The starting design is a 65-residue minibinder that lays a short strand and two helices against a UspA domain protein from Kineococcus. All the structures and binding outcomes here are computed, not measured.

Target: MCGPRSQHPLVVVGYEPGDEHAVLEALAQARLRGGSVAVVAAAPLPDALLLRLRTAPVGLDLRLPPEGADVTEAVLDLAEREQAALLVVGLTRRGVDDLLGGRARLVVLDAPCPVLSVPEPASGSGCLPPADALTMGV

Starting binder: SEEARKKFEEVLELQRKRFGEEKVKEYLESAYEAFDRYEGAVLFFGSPDRELQREYFDEVVEVLR

Structure prediction before any mutation:
Amino acid sequence: MCGPRSQHPLVVVGYEPGDEHAVLEALAQARLRGGSVAVVAAAPLPDALLLRLRTAPVGLDLRLPPEGADVTEAVLDLAEREQAALLVVGLTRRGVDDLLGGRARLVVLDAPCPVLSVPEPASGSGCLPPADALTMGV
Amino acid sequence: SEEARKKFEEVLELQRKRFGEEKVKEYLESAYEAFDRYEGAVLFFGSPDRELQREYFDEVVEVLR
């Protein structure tokens, strides 16, 4: 017997140019949980990334930040309102410095749920996205 | 790298001390899968106690430094 109806797990991620890895990780985390992903995008997503999101067996909620709000404010609000299971935040090339004084710090300290920080991938380190891409062109 | 792996494991041990083995166990798969894809990925747990959250954050940053 199923227990009380549980919300399926929601993974929230913010997108600005350079956060593609964070969006892909959020997708992987949602898939791991059998849940869905919400992307708060401050800029258009690259076509290849959007295709990955639309074709994955994971629910997708793609939205803009409210006018006047930055991505950080929007992801924190969404995570609280929807009781997200996980919030994913990308680190810039500054890495740990983003945790000390960047917007990632604000996300980690204020989030109502666990936060996964994801650094920019290093060349040749095996940090590239999983080989679950459908084709090289997407 | 071995250094990044050691830091990752040290953070997990801090989390076990702060939040208990059972809570950390629930998120281990998430943490390891993220680390395998992105060396240096770190999972931060939330705490309703702001003082504990800040202390935890400071300890994790010190390890990552």
């Amino acid at each position: 017997m199923c227990g009380p109806r549980s919300q399926h797990p929601l993974v929230v991620v913010g997108y600005e140019p350079g956060d593609e890895h964070a969006v892909l990780e959020a997708l992987a985390q949602a898939r791991l949980r059998g849940g869905s992903v919400a992307v708060v995008a401050a800029a258009p997503l690259p076509d290849a990334l959007l295709l990955r999101l639309r074709t994955a067996p994971v629910g997708l909620d793609l939205r803009l930040p409210p006018e006047g709000a930055d991505v950080t404010e929007a992801v924190l609000d969404l995570a609280e309102r929807e009781q997200a299971a996980l919030l994913v935040v990308g680190l810039t090339r500054r890495g740990v410095d983003d945790l000390l004084g960047g917007r990632a710090r604000l996300v980690v300290l204020d989030a109502p749920c666990p936060v996964l920080s994801v650094p920019e991938p290093a060349s040749g380190s095996g940090c590239l996205p999983p080989a679950d891409a459908l084709t090289m062109g997407v | 790298s071995e250094e990044a792996r050691k830091k990752f494991e040290e953070v997990l041990e801090l989390q076990r001390k702060r939040f208990g083995e059972e809570k950390v166990k629930e998120y281990l798969e998430s943490a390891y899968e993220a680390f395998d894809r992105y060396e240096g990925a770190v999972l931060f747990f939330g705490s309703p106690d702001r003082e504990l959250q800040r202390e935890y954050f400071d300890e994790v940053v010190e390890v990552l430094r």

Binder Val42 and Phe44 pair backbone to backbone with target Ser117 and Val115. On one side, the binder's second helix meets target Glu25, Gln29, Leu32 and Arg33. On the other, its third helix sets Phe57 and Val61 against a hydrophobic patch formed by target Leu99, Leu100, Val108 and Leu109.

Round 1 is Ser30Gly+Glu39Pro. Ser30 hydrogen-bonds to target Gln29 and Arg33, while Glu39 grazes target Pro119. The predicted verdict is improved binding, so this becomes the parent sequence. Gly30 keeps only the backbone bond to Gln29, and the binder shifts, adding contacts with target Ala85, Pro114 and Leu134. Glycine may let the helix reseat, or proline may stiffen the loop.

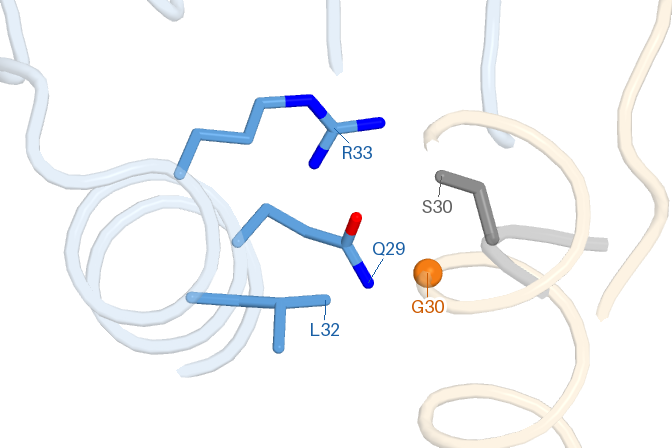
Ser30Gly beside target Gln29, Leu32 and Arg33, with the old side chain gray, the new orange and target residues blue. Throughout, dashed lines are the polar contacts of just the one model drawn; the discussion ignores those that don't recur across predictions.

Round 2 tries Ala41Gln+Phe45Trp, where the old residues skim the target strand around Leu116 and Pro114, respectively. Computed against the parent sequence, the outcome is strongly negative for binding. Both replacements pack on that strand, but the binder moves and gives up its round 1 gains, suggesting that the extra bulk displaces it.

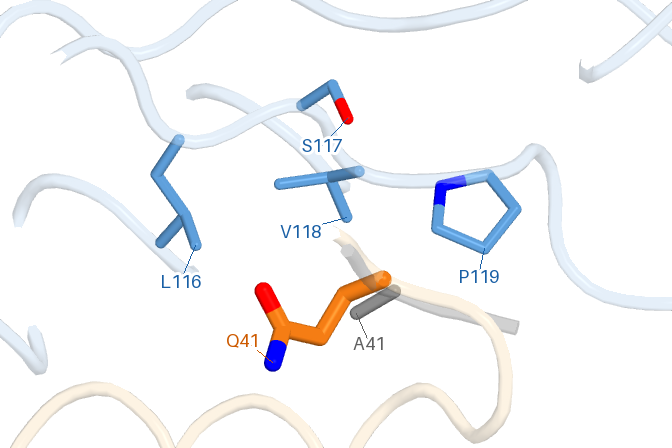
Ala41Gln with target Leu116 through Pro119.

Round 3 pairs Ala41Leu+Arg65Leu. Ala41 only brushes the target, whereas Arg65 lies against target Val96 and Leu100 and salt-bridges to Asp97. The pair likely makes a looser binder. Leu41 reaches target Leu116 and Val118 in a shifted pose, while Leu65 merely grazes Val96. The lost salt bridge and packing may outweigh the gain.

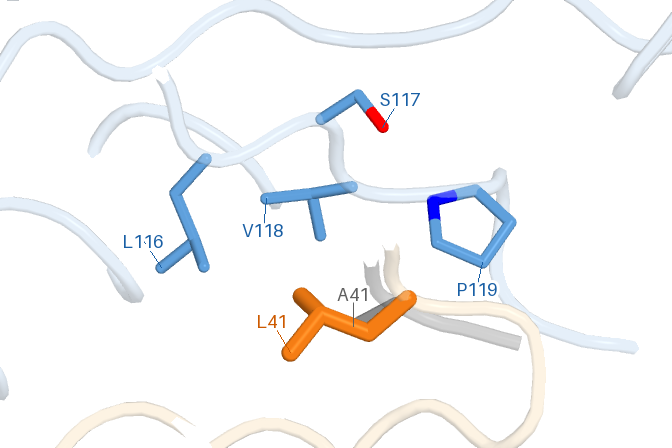
Ala41Leu with target Leu116 through Pro119.

Round 4 is Tyr56Met+Asp58Ala. Tyr56 rests on target Val138, and Asp58 forms a salt bridge with target Arg105. The modelled effect on binding is a reduction. Neither replacement holds a steady target contact, and binder Arg65 loses its salt bridge too, which plausibly explains the decline.

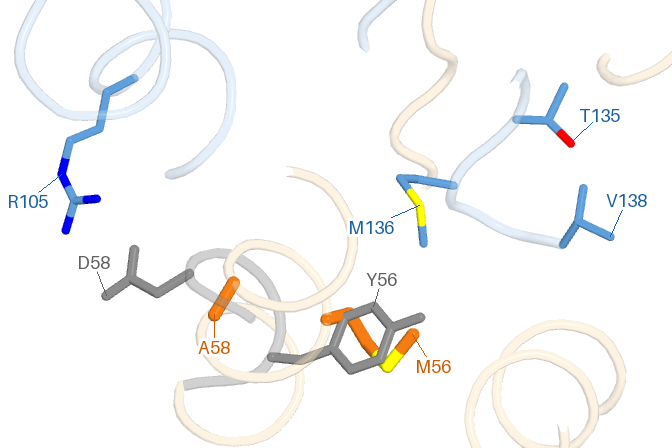
Tyr56Met+Asp58Ala near target Arg105, Met136 and Val138.

Round 5 tests Ser47Ala+Tyr56Phe around target Val138, which Ser47 brushes and Tyr56 leans on. Were the binder to take on both, the expected result would be a loss of binding. Both new residues pack against Val138, while binder Gln53 loses a hydrogen bond to target Leu109 and binder Arg50 gains a salt bridge. These contacts offer no clear explanation.

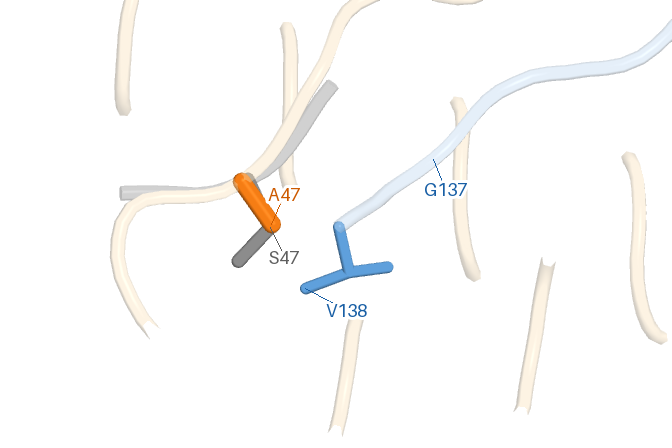
Ser47Ala beside target Gly137 and Val138.

Round 6 brings Gly46Ala+Leu64Arg. Gly46 skims the target's C-terminus, and Leu64 sits against target Met136. The computed verdict is sharply reduced binding. Ala46 meets target Cys113, but Arg64 makes only glancing contacts, and packing on target Leu32 and Ala85 is lost. A charge may be poorly suited to this leucine's place.

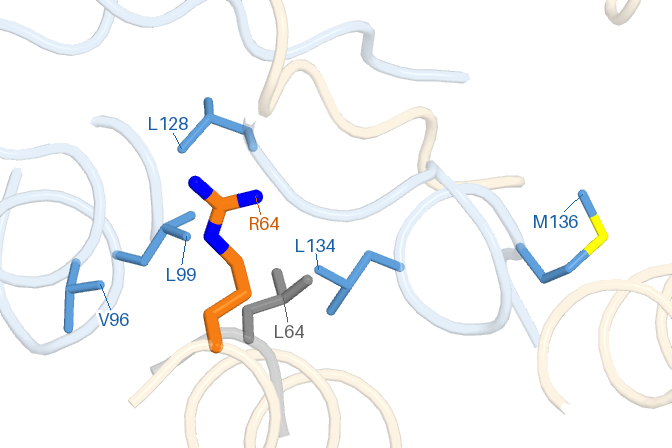
Leu64Arg among target Val96, Leu99, Leu134 and Met136.

Round 7 is Gly30Asn+Leu64Trp, replacing the glycine bonded to target Gln29 and the leucine on target Met136. Against the parent sequence, the prediction is strongly negative for binding. Asn30 adds contacts with target Leu32 and Arg33, and Trp64 reaches target Leu91 through Arg93, but binder Phe44 leaves target Leu99. The larger residues may pry the central interface apart.

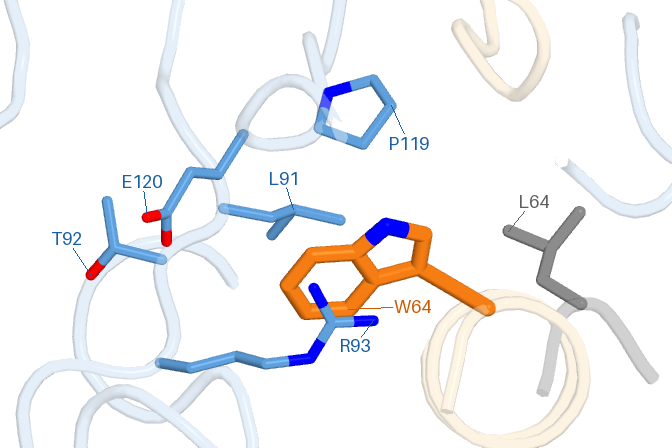
Leu64Trp near target Leu91, Thr92, Arg93 and Pro119, with the old binder overlaid on the new pose.

Round 8 combines Ala41Trp+Val60Ile. Ala41 lightly touches target Leu116, and Val60 contacts target Met136. This likely makes a much looser binder. Trp41 settles on Leu116, the pose shifts, and Ile60 has no stable target partner. Every larger residue tried at 41 has accompanied a loss, hinting at limited room, though none was tested alone.

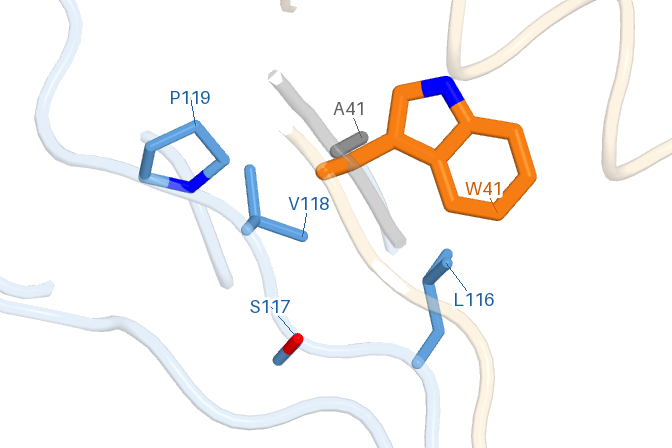
Ala41Trp with target Leu116 through Pro119.

Round 9 is Leu43Ile+Gln53Met. Leu43 skims the target strand, and Gln53 hydrogen-bonds to the backbone of target Val108 and Leu109. The predicted effect on binding is an improvement, and both mutations join the parent sequence. Ile43 packs against target Leu116, and Met53 against Val108 and Leu109. The pose shifts, bringing binder Phe45 onto target Pro114. Isoleucine favors strands and methionine suits a greasy patch, so either could be responsible.

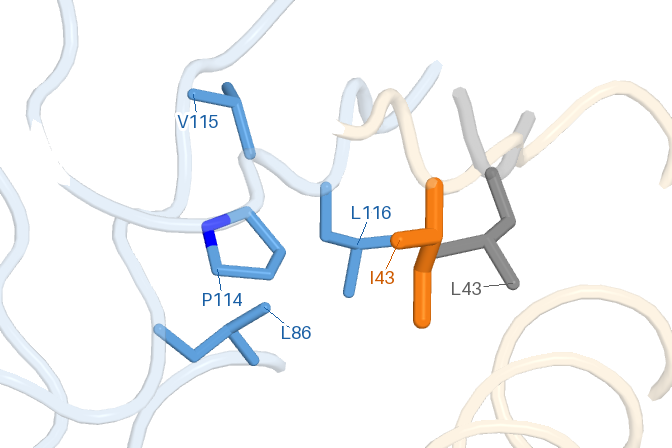
Leu43Ile with target Leu86, Pro114, Val115 and Leu116.

Round 10 tries Tyr27Asp+Met53Gln. Tyr27 hydrogen-bonds to the backbone of target Ala85 and covers target Leu86 and Pro114, while Met53 covers target Val108 and Leu109. Adopting both would be expected to weaken binding. Asp27 salt-bridges to target Arg33 and Gln53 regains its bond to Val108, but these polar contacts apparently do not repay the lost packing.

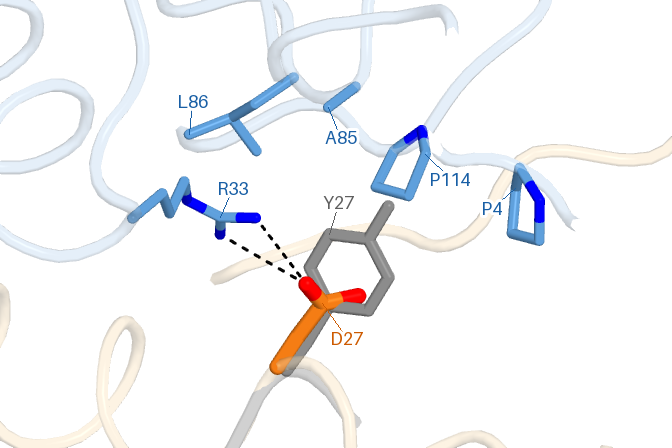
Tyr27Asp near target Arg33, Ala85, Leu86 and Pro114.

Round 11 is Tyr38Leu+Met53Glu. Tyr38 nestles among target His21, Glu25, Val118, Pro119 and Pro121, and Met53 lies on target Val108 and Leu109. The modelled verdict is greatly reduced binding. Leu38 loses Glu25, and Glu53 loses Val108. Removing the ring and putting a charge on a hydrophobic surface could both contribute.

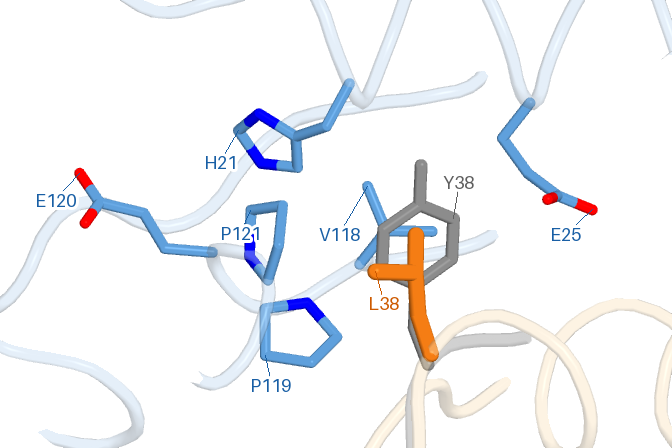
Tyr38Leu among target His21, Glu25, Val118, Pro119 and Pro121.

Round 12 tests Tyr38Asn+Pro39Lys, changing that same tyrosine and the proline that grazes target Pro119. Computed against the parent sequence, the outcome is negative for binding. Asn38 hydrogen-bonds to target Glu25 but no longer reaches His21 or Pro121, and Lys39 finds no lasting partner. As in round 11, the site seems to prefer a broad ring.

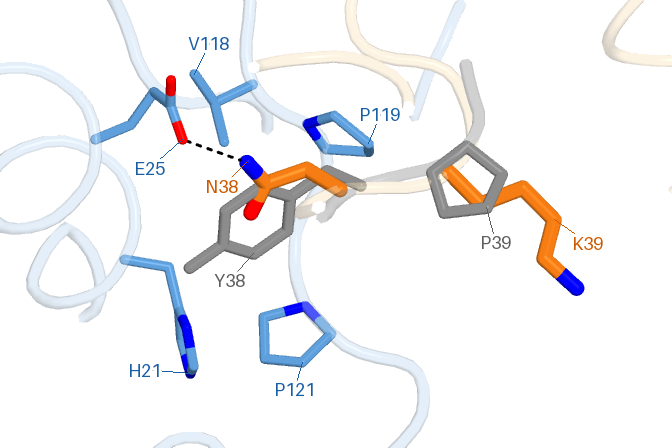
Tyr38Asn+Pro39Lys among target His21, Glu25, Val118, Pro119 and Pro121.

Round 13 is Glu26Trp+Phe44Tyr. Glu26 has no steady target contact, while the Phe44 ring sits on target Leu99 and Val108. The pair is predicted to make a far looser binder. Trp26 reaches target Pro4 and Arg33, and Tyr44 adds a hydrogen bond to target Ser117. However, binder Ile43 comes off target Leu116, and binder Val61 off Leu99. Accommodating the hydroxyl or the tryptophan may disturb the central packing.

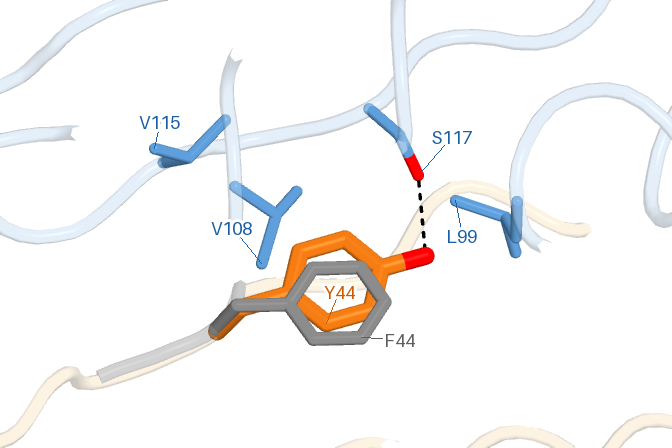
Phe44Tyr with target Leu99, Val108, Val115 and Ser117.

Round 14 pairs Ile43Arg+Arg65Glu, whose old side chains touch target Leu116 and Leu100, respectively. The computed effect on binding is a large reduction. No reliable pose emerges, so the new contacts are unknown, although a charge at 43 would plausibly be costly against the hydrophobic target strand.

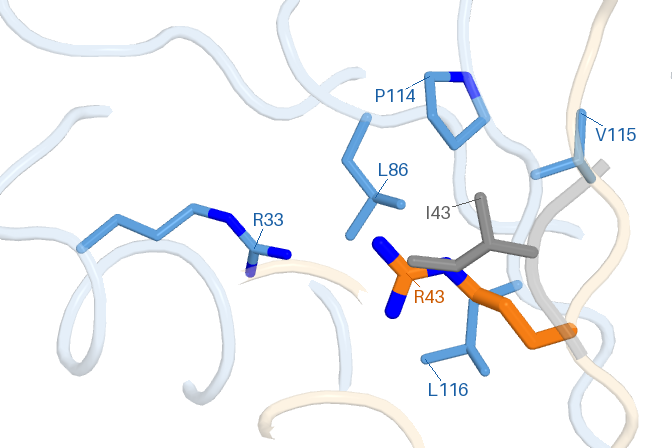
Ile43Arg with target Leu86, Pro114, Val115 and Leu116.

Round 15 is Glu10Arg+Gly46Pro, at two positions without steady target contacts. Taking on both would be expected to improve binding, and they are carried forward. Arg10 still has no target partner, but Pro46 packs against target Pro112, Cys113 and Pro114. Proline probably adds nonpolar contact while stiffening the loop, though an indirect contribution from Arg10 cannot be excluded.

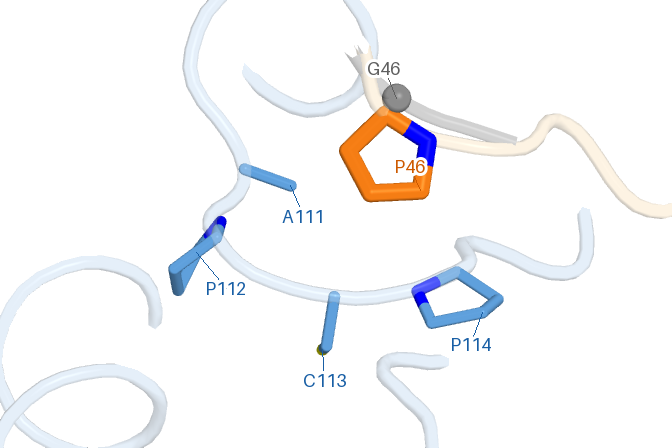
Gly46Pro beside target Ala111 through Pro114.

Round 16 tries Tyr27Leu+Leu64Trp. Tyr27 engages target Ala85, Leu86 and Pro114, while Leu64 now only brushes target Val96 and Leu99. The predicted verdict is much weaker binding. Leu27 keeps only Pro114, which binder Phe45 leaves, and Trp64 hardly meets the target. As with aspartate at 27, losing tyrosine's ring and hydrogen bond may matter, but Trp64 also featured in an earlier large loss.

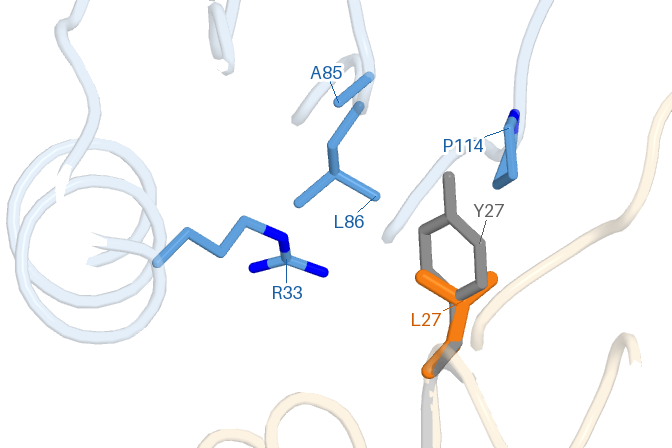
Tyr27Leu near target Arg33, Ala85, Leu86 and Pro114.

The best design comes from round 15 and carries Glu10Arg+Ser30Gly+Glu39Pro+Leu43Ile+Gly46Pro+Gln53Met. It is predicted to bind far better than the start, with a confidently modelled interface.

Final binder: SEEARKKFERVLELQRKRFGEEKVKEYLEGAYEAFDRYPGAVIFFPSPDRELMREYFDEVVEVLR

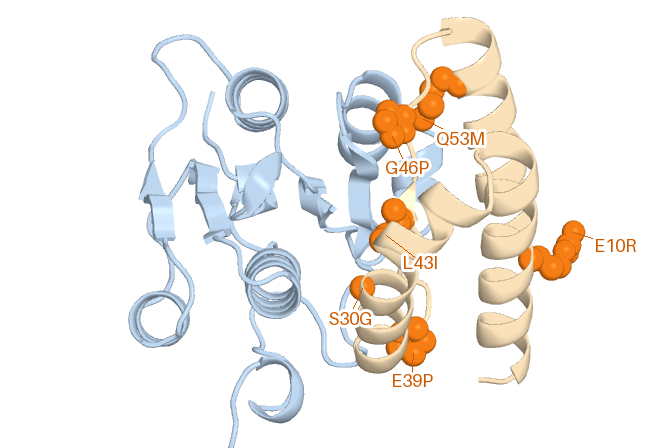
The final complex, with the target pale blue, the binder pale orange and side chains that differ from the start as orange spheres.

For this target, the predictions favor a binder strand that pairs with target Val115 and Ser117, surrounded by well-fitted nonpolar side chains. That means binder Ile43 on target Leu116, binder Pro46 on target Pro112 through Pro114, and binder Phe44, Met53, Phe57 and Val61 over the patch around target Leu99 and Val108. They also favor tyrosines at binder positions 27 and 38 and small residues at 30 and 41, and the best design retains the salt bridge from binder Arg37 to target Glu25.

Because the mutations came in pairs, these individual preferences remain inferences. The predictions argue against charges at binder positions 43, 53 and 64, extra bulk at 30, 41 and 64, and new peripheral contacts that come at the expense of the central packing.